# Nanobody variants against the ClpS adaptor

The target was the ATP-dependent Clp protease adaptor ClpS from Planctomycetota.

Target sequence: MSSHSPVTPTVPKEPRFVIPKDRSRPSSKEALPPWVVMLHDDEVNEMGFVCEVLCAVTALNLPTAFTVMLKAHRHGESVVTRTHREYGELLAERLIDEGLCVSLRKL

Starting nanobody, numbered sequentially rather than by an antibody scheme: QVQLVESGGGLVQPGGSLRLSCAASRSILSRYAVGWYRQAPGKERESVASHLIDSLIFYADSVKGRFTISRDNAKNTVYLQMNSLKPEDTAVYYCTTINVETIEESWGQGTQVTVSS

All structures and binding effects described here were inferred by computation, not observed in experiments.

## CDR2 and its neighbors on the target

The first variant, I53→E/I57→L in the binder's CDR2, was a poorer predicted binder than the starting design. I53 had packed against the target's M47 and F66, while I57 only grazed target L62. The variant could not be placed with confidence. A charged glutamate may have suited that nonpolar surface badly, although the two changes were not tested separately.

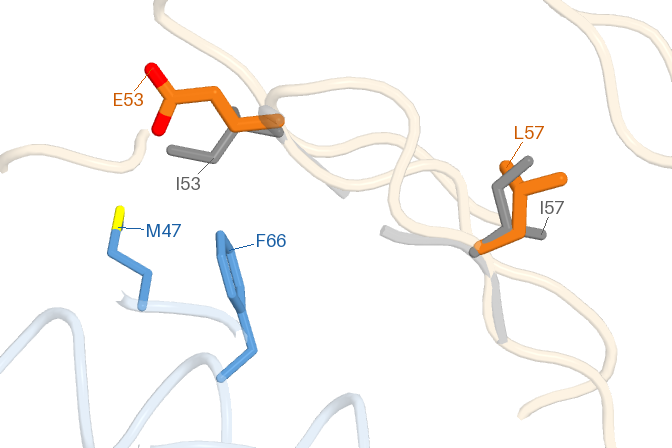
I53→E/I57→L overlaid on the earlier pose near target M47 and F66, with old side chains in gray, new ones in orange and target residues in blue. Here and below, any dashes link polar atoms that lie close in one sampled model; some don't hold up in repeat predictions, and the text doesn't count them.

S50→I/D54→N, also in CDR2, was disfavored by the calculation. S50 had brushed the target's P63, and D54 had no lasting contact. No reliable binding geometry emerged, and such sparse earlier contacts did not explain why.

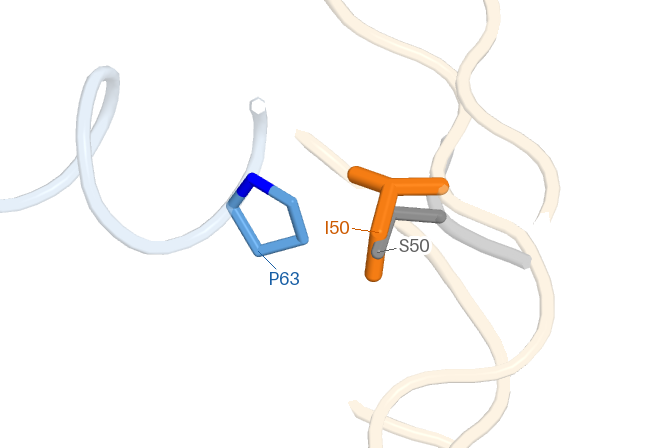
S50→I beside target P63.

## CDR2 and CDR3 across the helical face

F58→Y/I103→V was predicted to boost binding, and both changes were carried forward. In CDR2, Y58 kept the phenylalanine's packing on target L62 and P63 and also reached N61. In CDR3, V103 retained target L70, K71 and R74 and added H75. Elsewhere, binder S50 settled against P63, and the backbone of binder V100 gained a hydrogen bond to R74. The shorter valine may have let CDR3 sit closer, but the credit belonged to the pair.

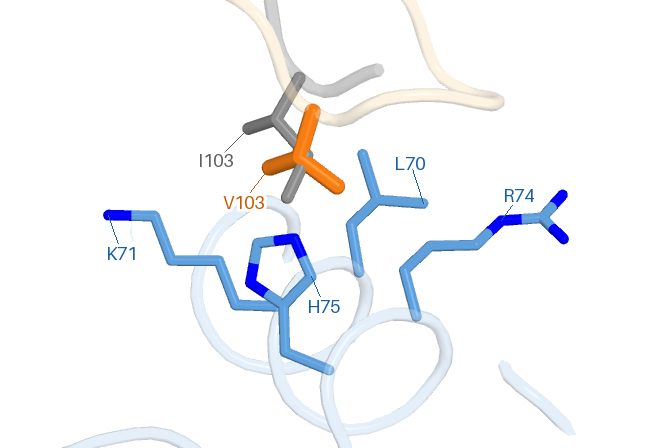
I103→V among target L70, K71, R74 and H75.

With I53→F/E101→A, the nanobody was expected to be a weaker binder than the best design so far. F53 reached target M47 as well as F66, where I53 now packed only on F66. In CDR3, however, A101 lacked the backbone hydrogen bond that E101 had made to target R74, and binder V100 lost its own. Alanine offers the same backbone groups, so the loop had probably moved, at a cost that the added packing did not repay.

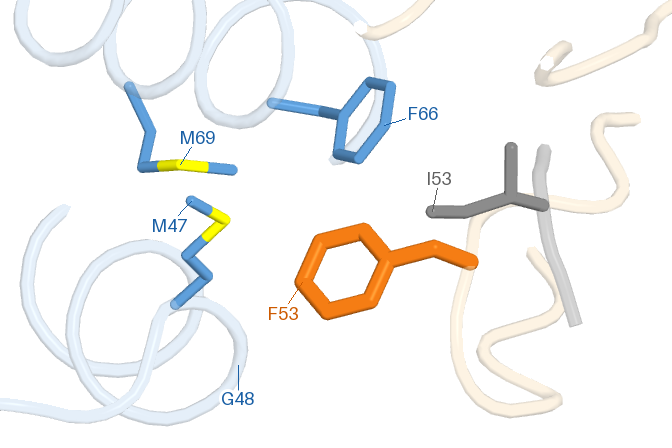
I53→F near target M47, G48, F66 and M69.

The calculation strongly disfavored L52→Y/Y58→I. These CDR2 residues had together covered the target's N61, L62, P63 and F66, and without them the modelled complex was uncertain. Tyrosine may have been too bulky at 52, or isoleucine too short to replace the ring at 58.

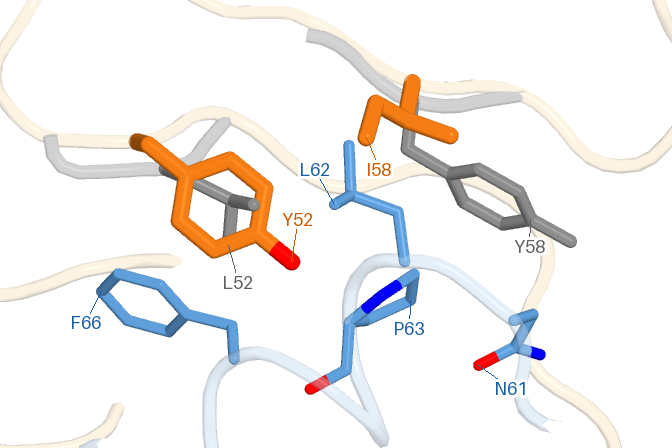
L52→Y/Y58→I overlaid on the earlier pose, with target N61, L62, P63 and F66.

L52→M/I98→Y gave a much poorer predicted binder. L52 had rested on target L62 and F66, and I98 in CDR3 on target T67 and L70. The variant found no dependable pose. Both replacements were still largely nonpolar, which suggested that shape mattered at one or both sites.

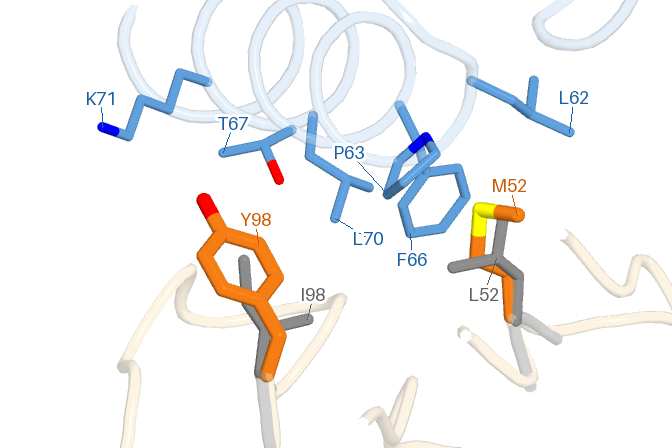
L52→M/I98→Y overlaid on the earlier pose, with target L62, P63, F66, T67, L70 and K71.

Next, A33→R/L56→Y was predicted to diminish binding sharply. A33 in CDR1 had lightly touched target F66, and L56 in CDR2 had just reached target L62. No convincing complex was obtained. A light contact need not mean spare room, and either larger side chain could have crowded the interface.

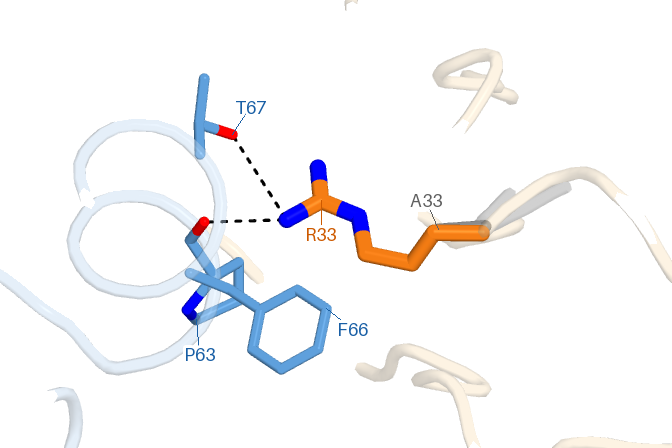
A33→R near target P63, F66 and T67.

L52→I/V103→Y was a poorer predicted binder. It altered both the CDR2 contact with target L62 and F66 and the CDR3 contact with target L70, K71, R74 and H75, leaving the placement unresolved. Isoleucine branches nearer the backbone than leucine, and tyrosine is far larger than valine, so either might have spoiled the fit.

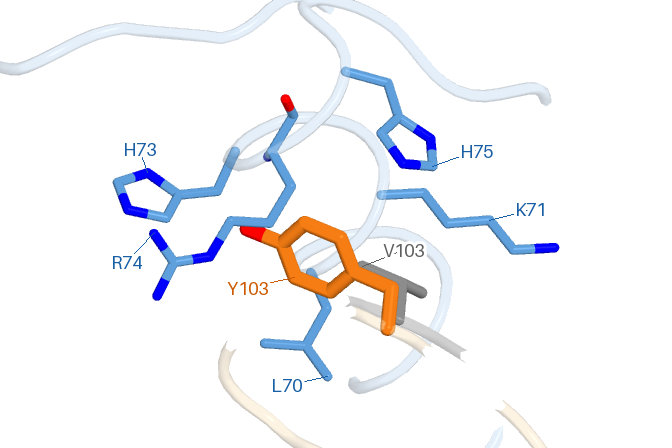
V103→Y overlaid on the earlier pose, with target L70, K71, H73, R74 and H75.

L56→A/V100→P was disfavored by the calculation. The pose shifted, and A56 made no steady contact. V100 had packed on target F66 and L70 and hydrogen-bonded to R74 through its backbone, whereas P100 only skimmed L70. Proline restricts the backbone and has no amide hydrogen, which may have disturbed this part of CDR3.

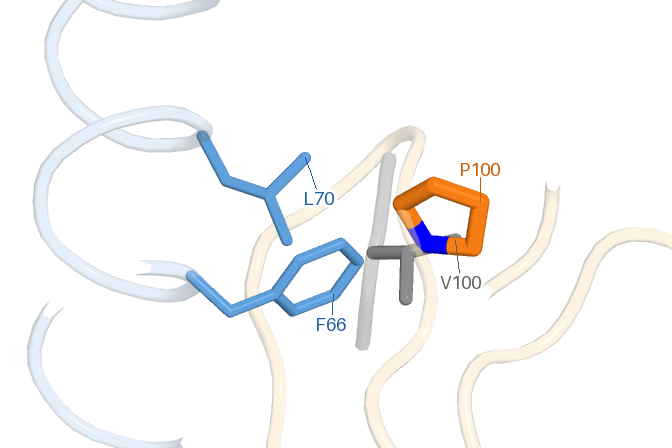
V100→P beside target F66 and L70.

## Binder positions 52, 100 and 103

On its own, L52→F was predicted to diminish binding. The leucine's packing on target L62 and F66 gave way to an uncertain pose. Since phenylalanine is also hydrophobic, the size or flat shape of its ring was the likelier difficulty.

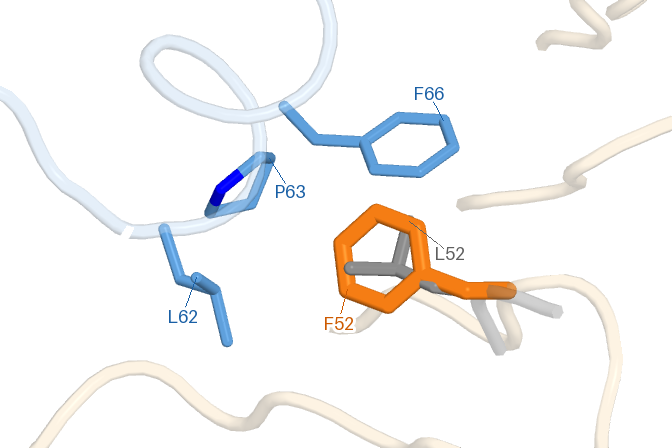
L52→F near target L62, P63 and F66.

The V103→D variant was expected to be a weaker binder. Aspartate hydrogen-bonded to target H75 and still packed on L70, but the pose moved and the packing on K71 and R74 disappeared. Binder S50 also lost its packing on P63, and binder V100 its hydrogen bond to R74. Despite their positive charges, K71 and R74 seemed better served by a small nonpolar partner, perhaps lying along their carbon chains.

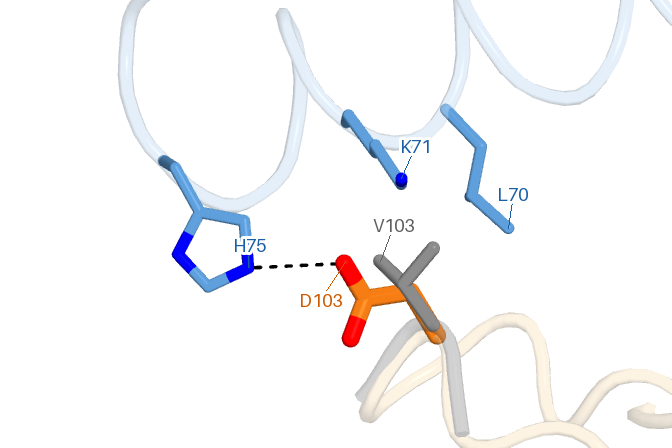
V103→D with target L70, K71 and H75, the earlier binder overlaid on the new pose.

L52→D was heavily disfavored by the calculation, and no trustworthy pose was found. A carboxylate in the leucine's place against target L62 and F66 would have to shed water without gaining a polar partner, a plausible reason for the large penalty.

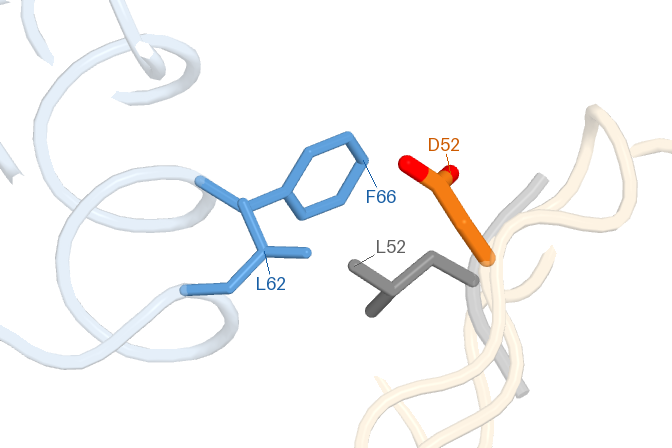
L52→D overlaid on the earlier pose, with target L62 and F66.

V100→L made a much better predicted binder and joined the best design so far. L100 kept the packing on target F66 and the backbone hydrogen bond to R74, but no longer packed on L70. These contacts did not account for so large a gain. The longer leucine may simply have fitted the F66 ring more closely.

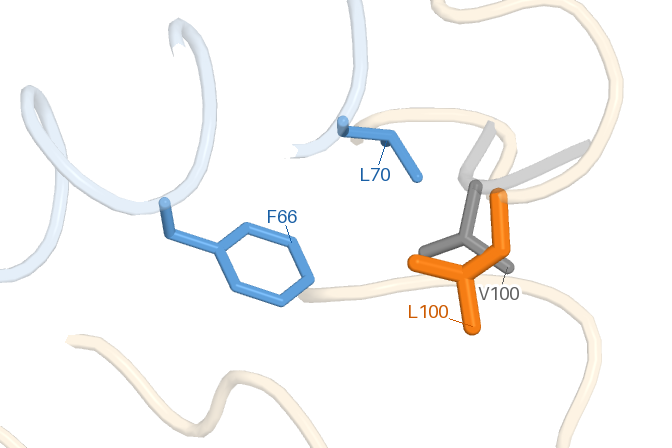
V100→L beside target F66 and L70.

L52→Q was expected to give a weaker binder. In the design carrying L100, binder L52 packed on target L62, P63 and F66, whereas glutamine kept only F66. Its polar amide was apparently a poor substitute for leucine's nonpolar fork.

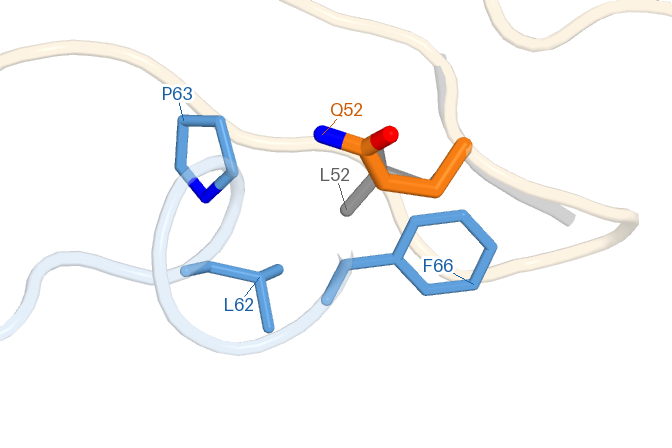
L52→Q near target L62, P63 and F66.

## The loops around the central contacts

L56→Q/Y58→P was predicted to diminish binding greatly. L56 had packed on target L62, and Y58 on target N61, L62 and P63; the variant had no well-defined placement. The pair removed much of CDR2's nonpolar surface, and proline may also have distorted the strand at 58.

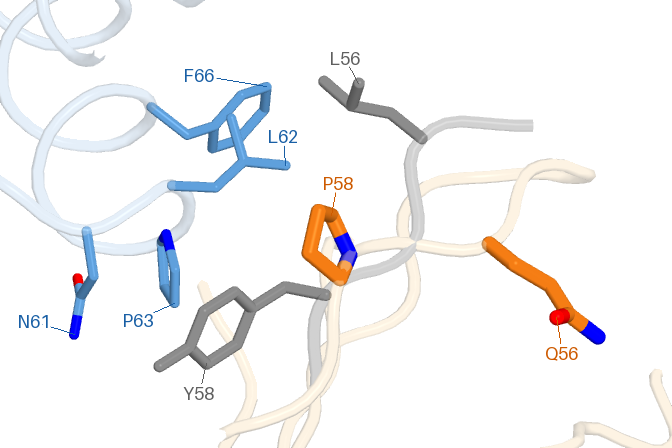
L56→Q/Y58→P overlaid on the earlier pose, with target N61, L62, P63 and F66.

E105→N left predicted binding about the same and was not kept. This CDR3 glutamate had made only a glancing contact with target T67, and asparagine made no steady one. The charge at this peripheral position appeared to matter little.

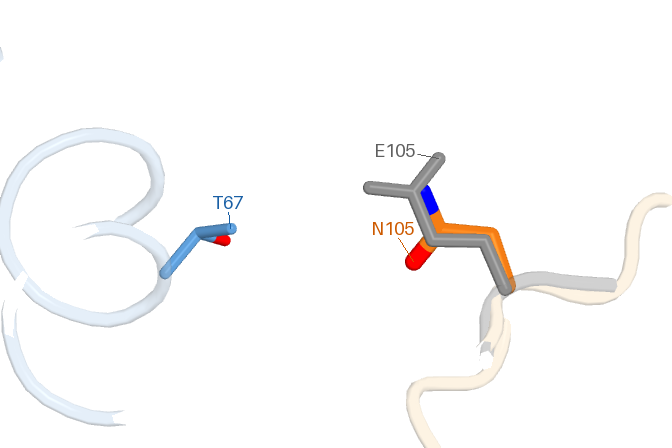
E105→N near target T67.

L52→I/V103→L was expected to be a far weaker binder. L52 had engaged target L62, P63 and F66, and V103 had engaged L70, K71, R74 and H75, but the variant could not be confidently positioned. Although both changes looked conservative, altered branching or length at one or both sites may have upset close packing.

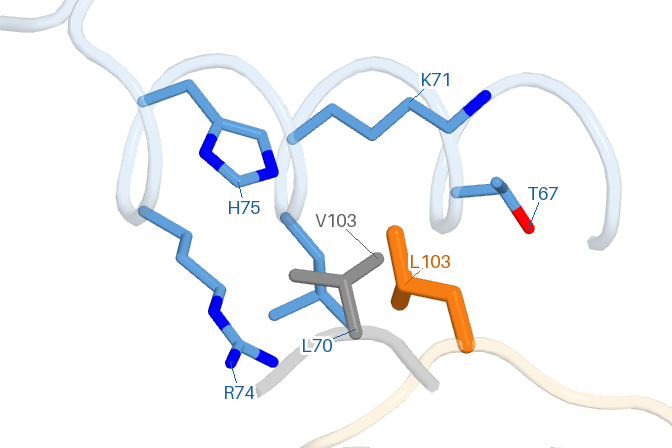
V103→L among target T67, L70, K71, R74 and H75.

The calculation favored I28→P/D54→P, and both prolines were retained. Neither position 28 in CDR1 nor 54 in CDR2 made steady contact with the target, before or after. Binder L56, however, gained packing on target G48 and F66. The effect was probably indirect, with one or both prolines holding a loop in a useful shape.

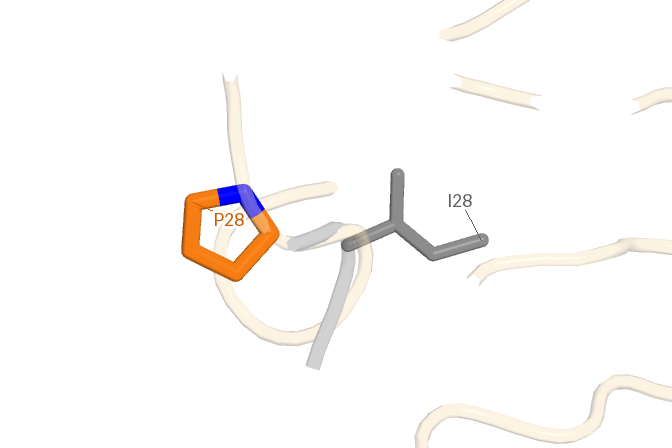
I28→P, with the earlier binder overlaid on the new pose and no target residue near enough to draw.

S50→P/I53→H in CDR2 yielded a poorer predicted binder. P50 packed on target P63, which serine had only brushed, and H53 met target M47 instead of F66. Binder S47, L56 and V103 gained packing on target P63, M47 and T67, respectively, while binder Y58 lost P63. The new contacts apparently did not make up for those given up at 53 and 58.

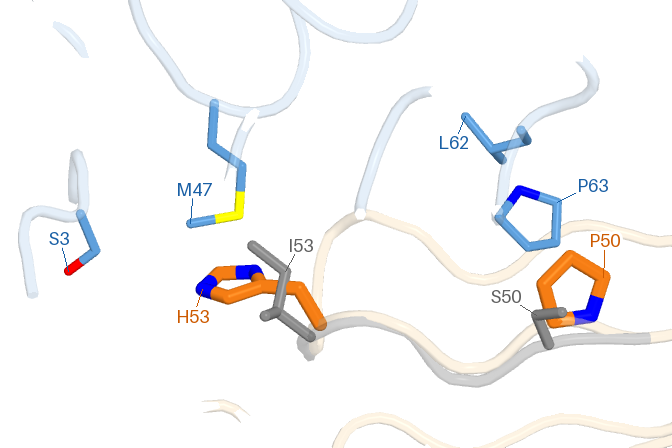
S50→P/I53→H with target S3, M47, L62 and P63, the earlier binder overlaid on the new pose.

## The resulting interface

The best design overall carried I28→P/D54→P/F58→Y/V100→L/I103→V. It was a much better predicted binder than the start, with a confidently modelled interface.

Final sequence: QVQLVESGGGLVQPGGSLRLSCAASRSPLSRYAVGWYRQAPGKERESVASHLIPSLIYYADSVKGRFTISRDNAKNTVYLQMNSLKPEDTAVYYCTTINLETVEESWGQGTQVTVSS

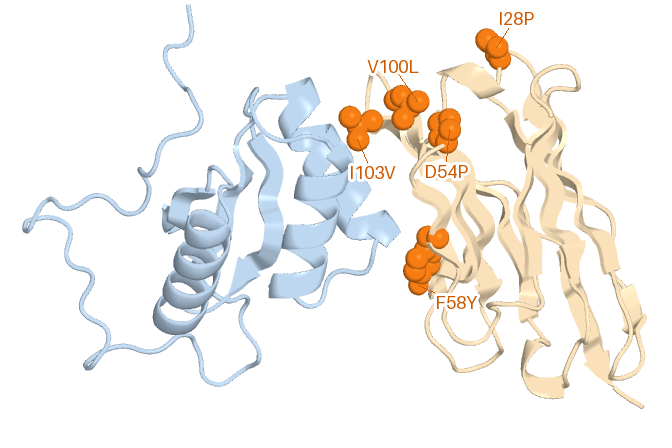
The final complex, with the target in pale blue, the binder in pale orange and the side chains that differ from the start as orange spheres.

The predictions favored a closely fitted, mostly nonpolar cover for the target's helical face. Target F66 was its center, met by binder L52, I53, L56 and L100. Position 52, which also packed on target L62 and P63, was best left as leucine: aromatic, polar and charged replacements were each disfavored as single changes. Aliphatic side chains suited 53 and 56, the latter also reaching target G48, and tyrosine suited 58 over L62 and P63, though the evidence for these came from paired changes.

In CDR3, leucine at 100 gave the clearest predicted gain, with its backbone hydrogen bond to target R74 preserved. A compact valine suited 103, against target L70, K71, R74 and H75. Prolines were favored together at 28 and 54, away from direct contact, whereas variants with proline at 50, 58 or 100 were disfavored. The calculations argued against acidic residues at 52 or 103, against combinations adding bulk at 33, 56, 98 or 103, and against trading the F66 packing or the R74 hydrogen bond for new contacts elsewhere.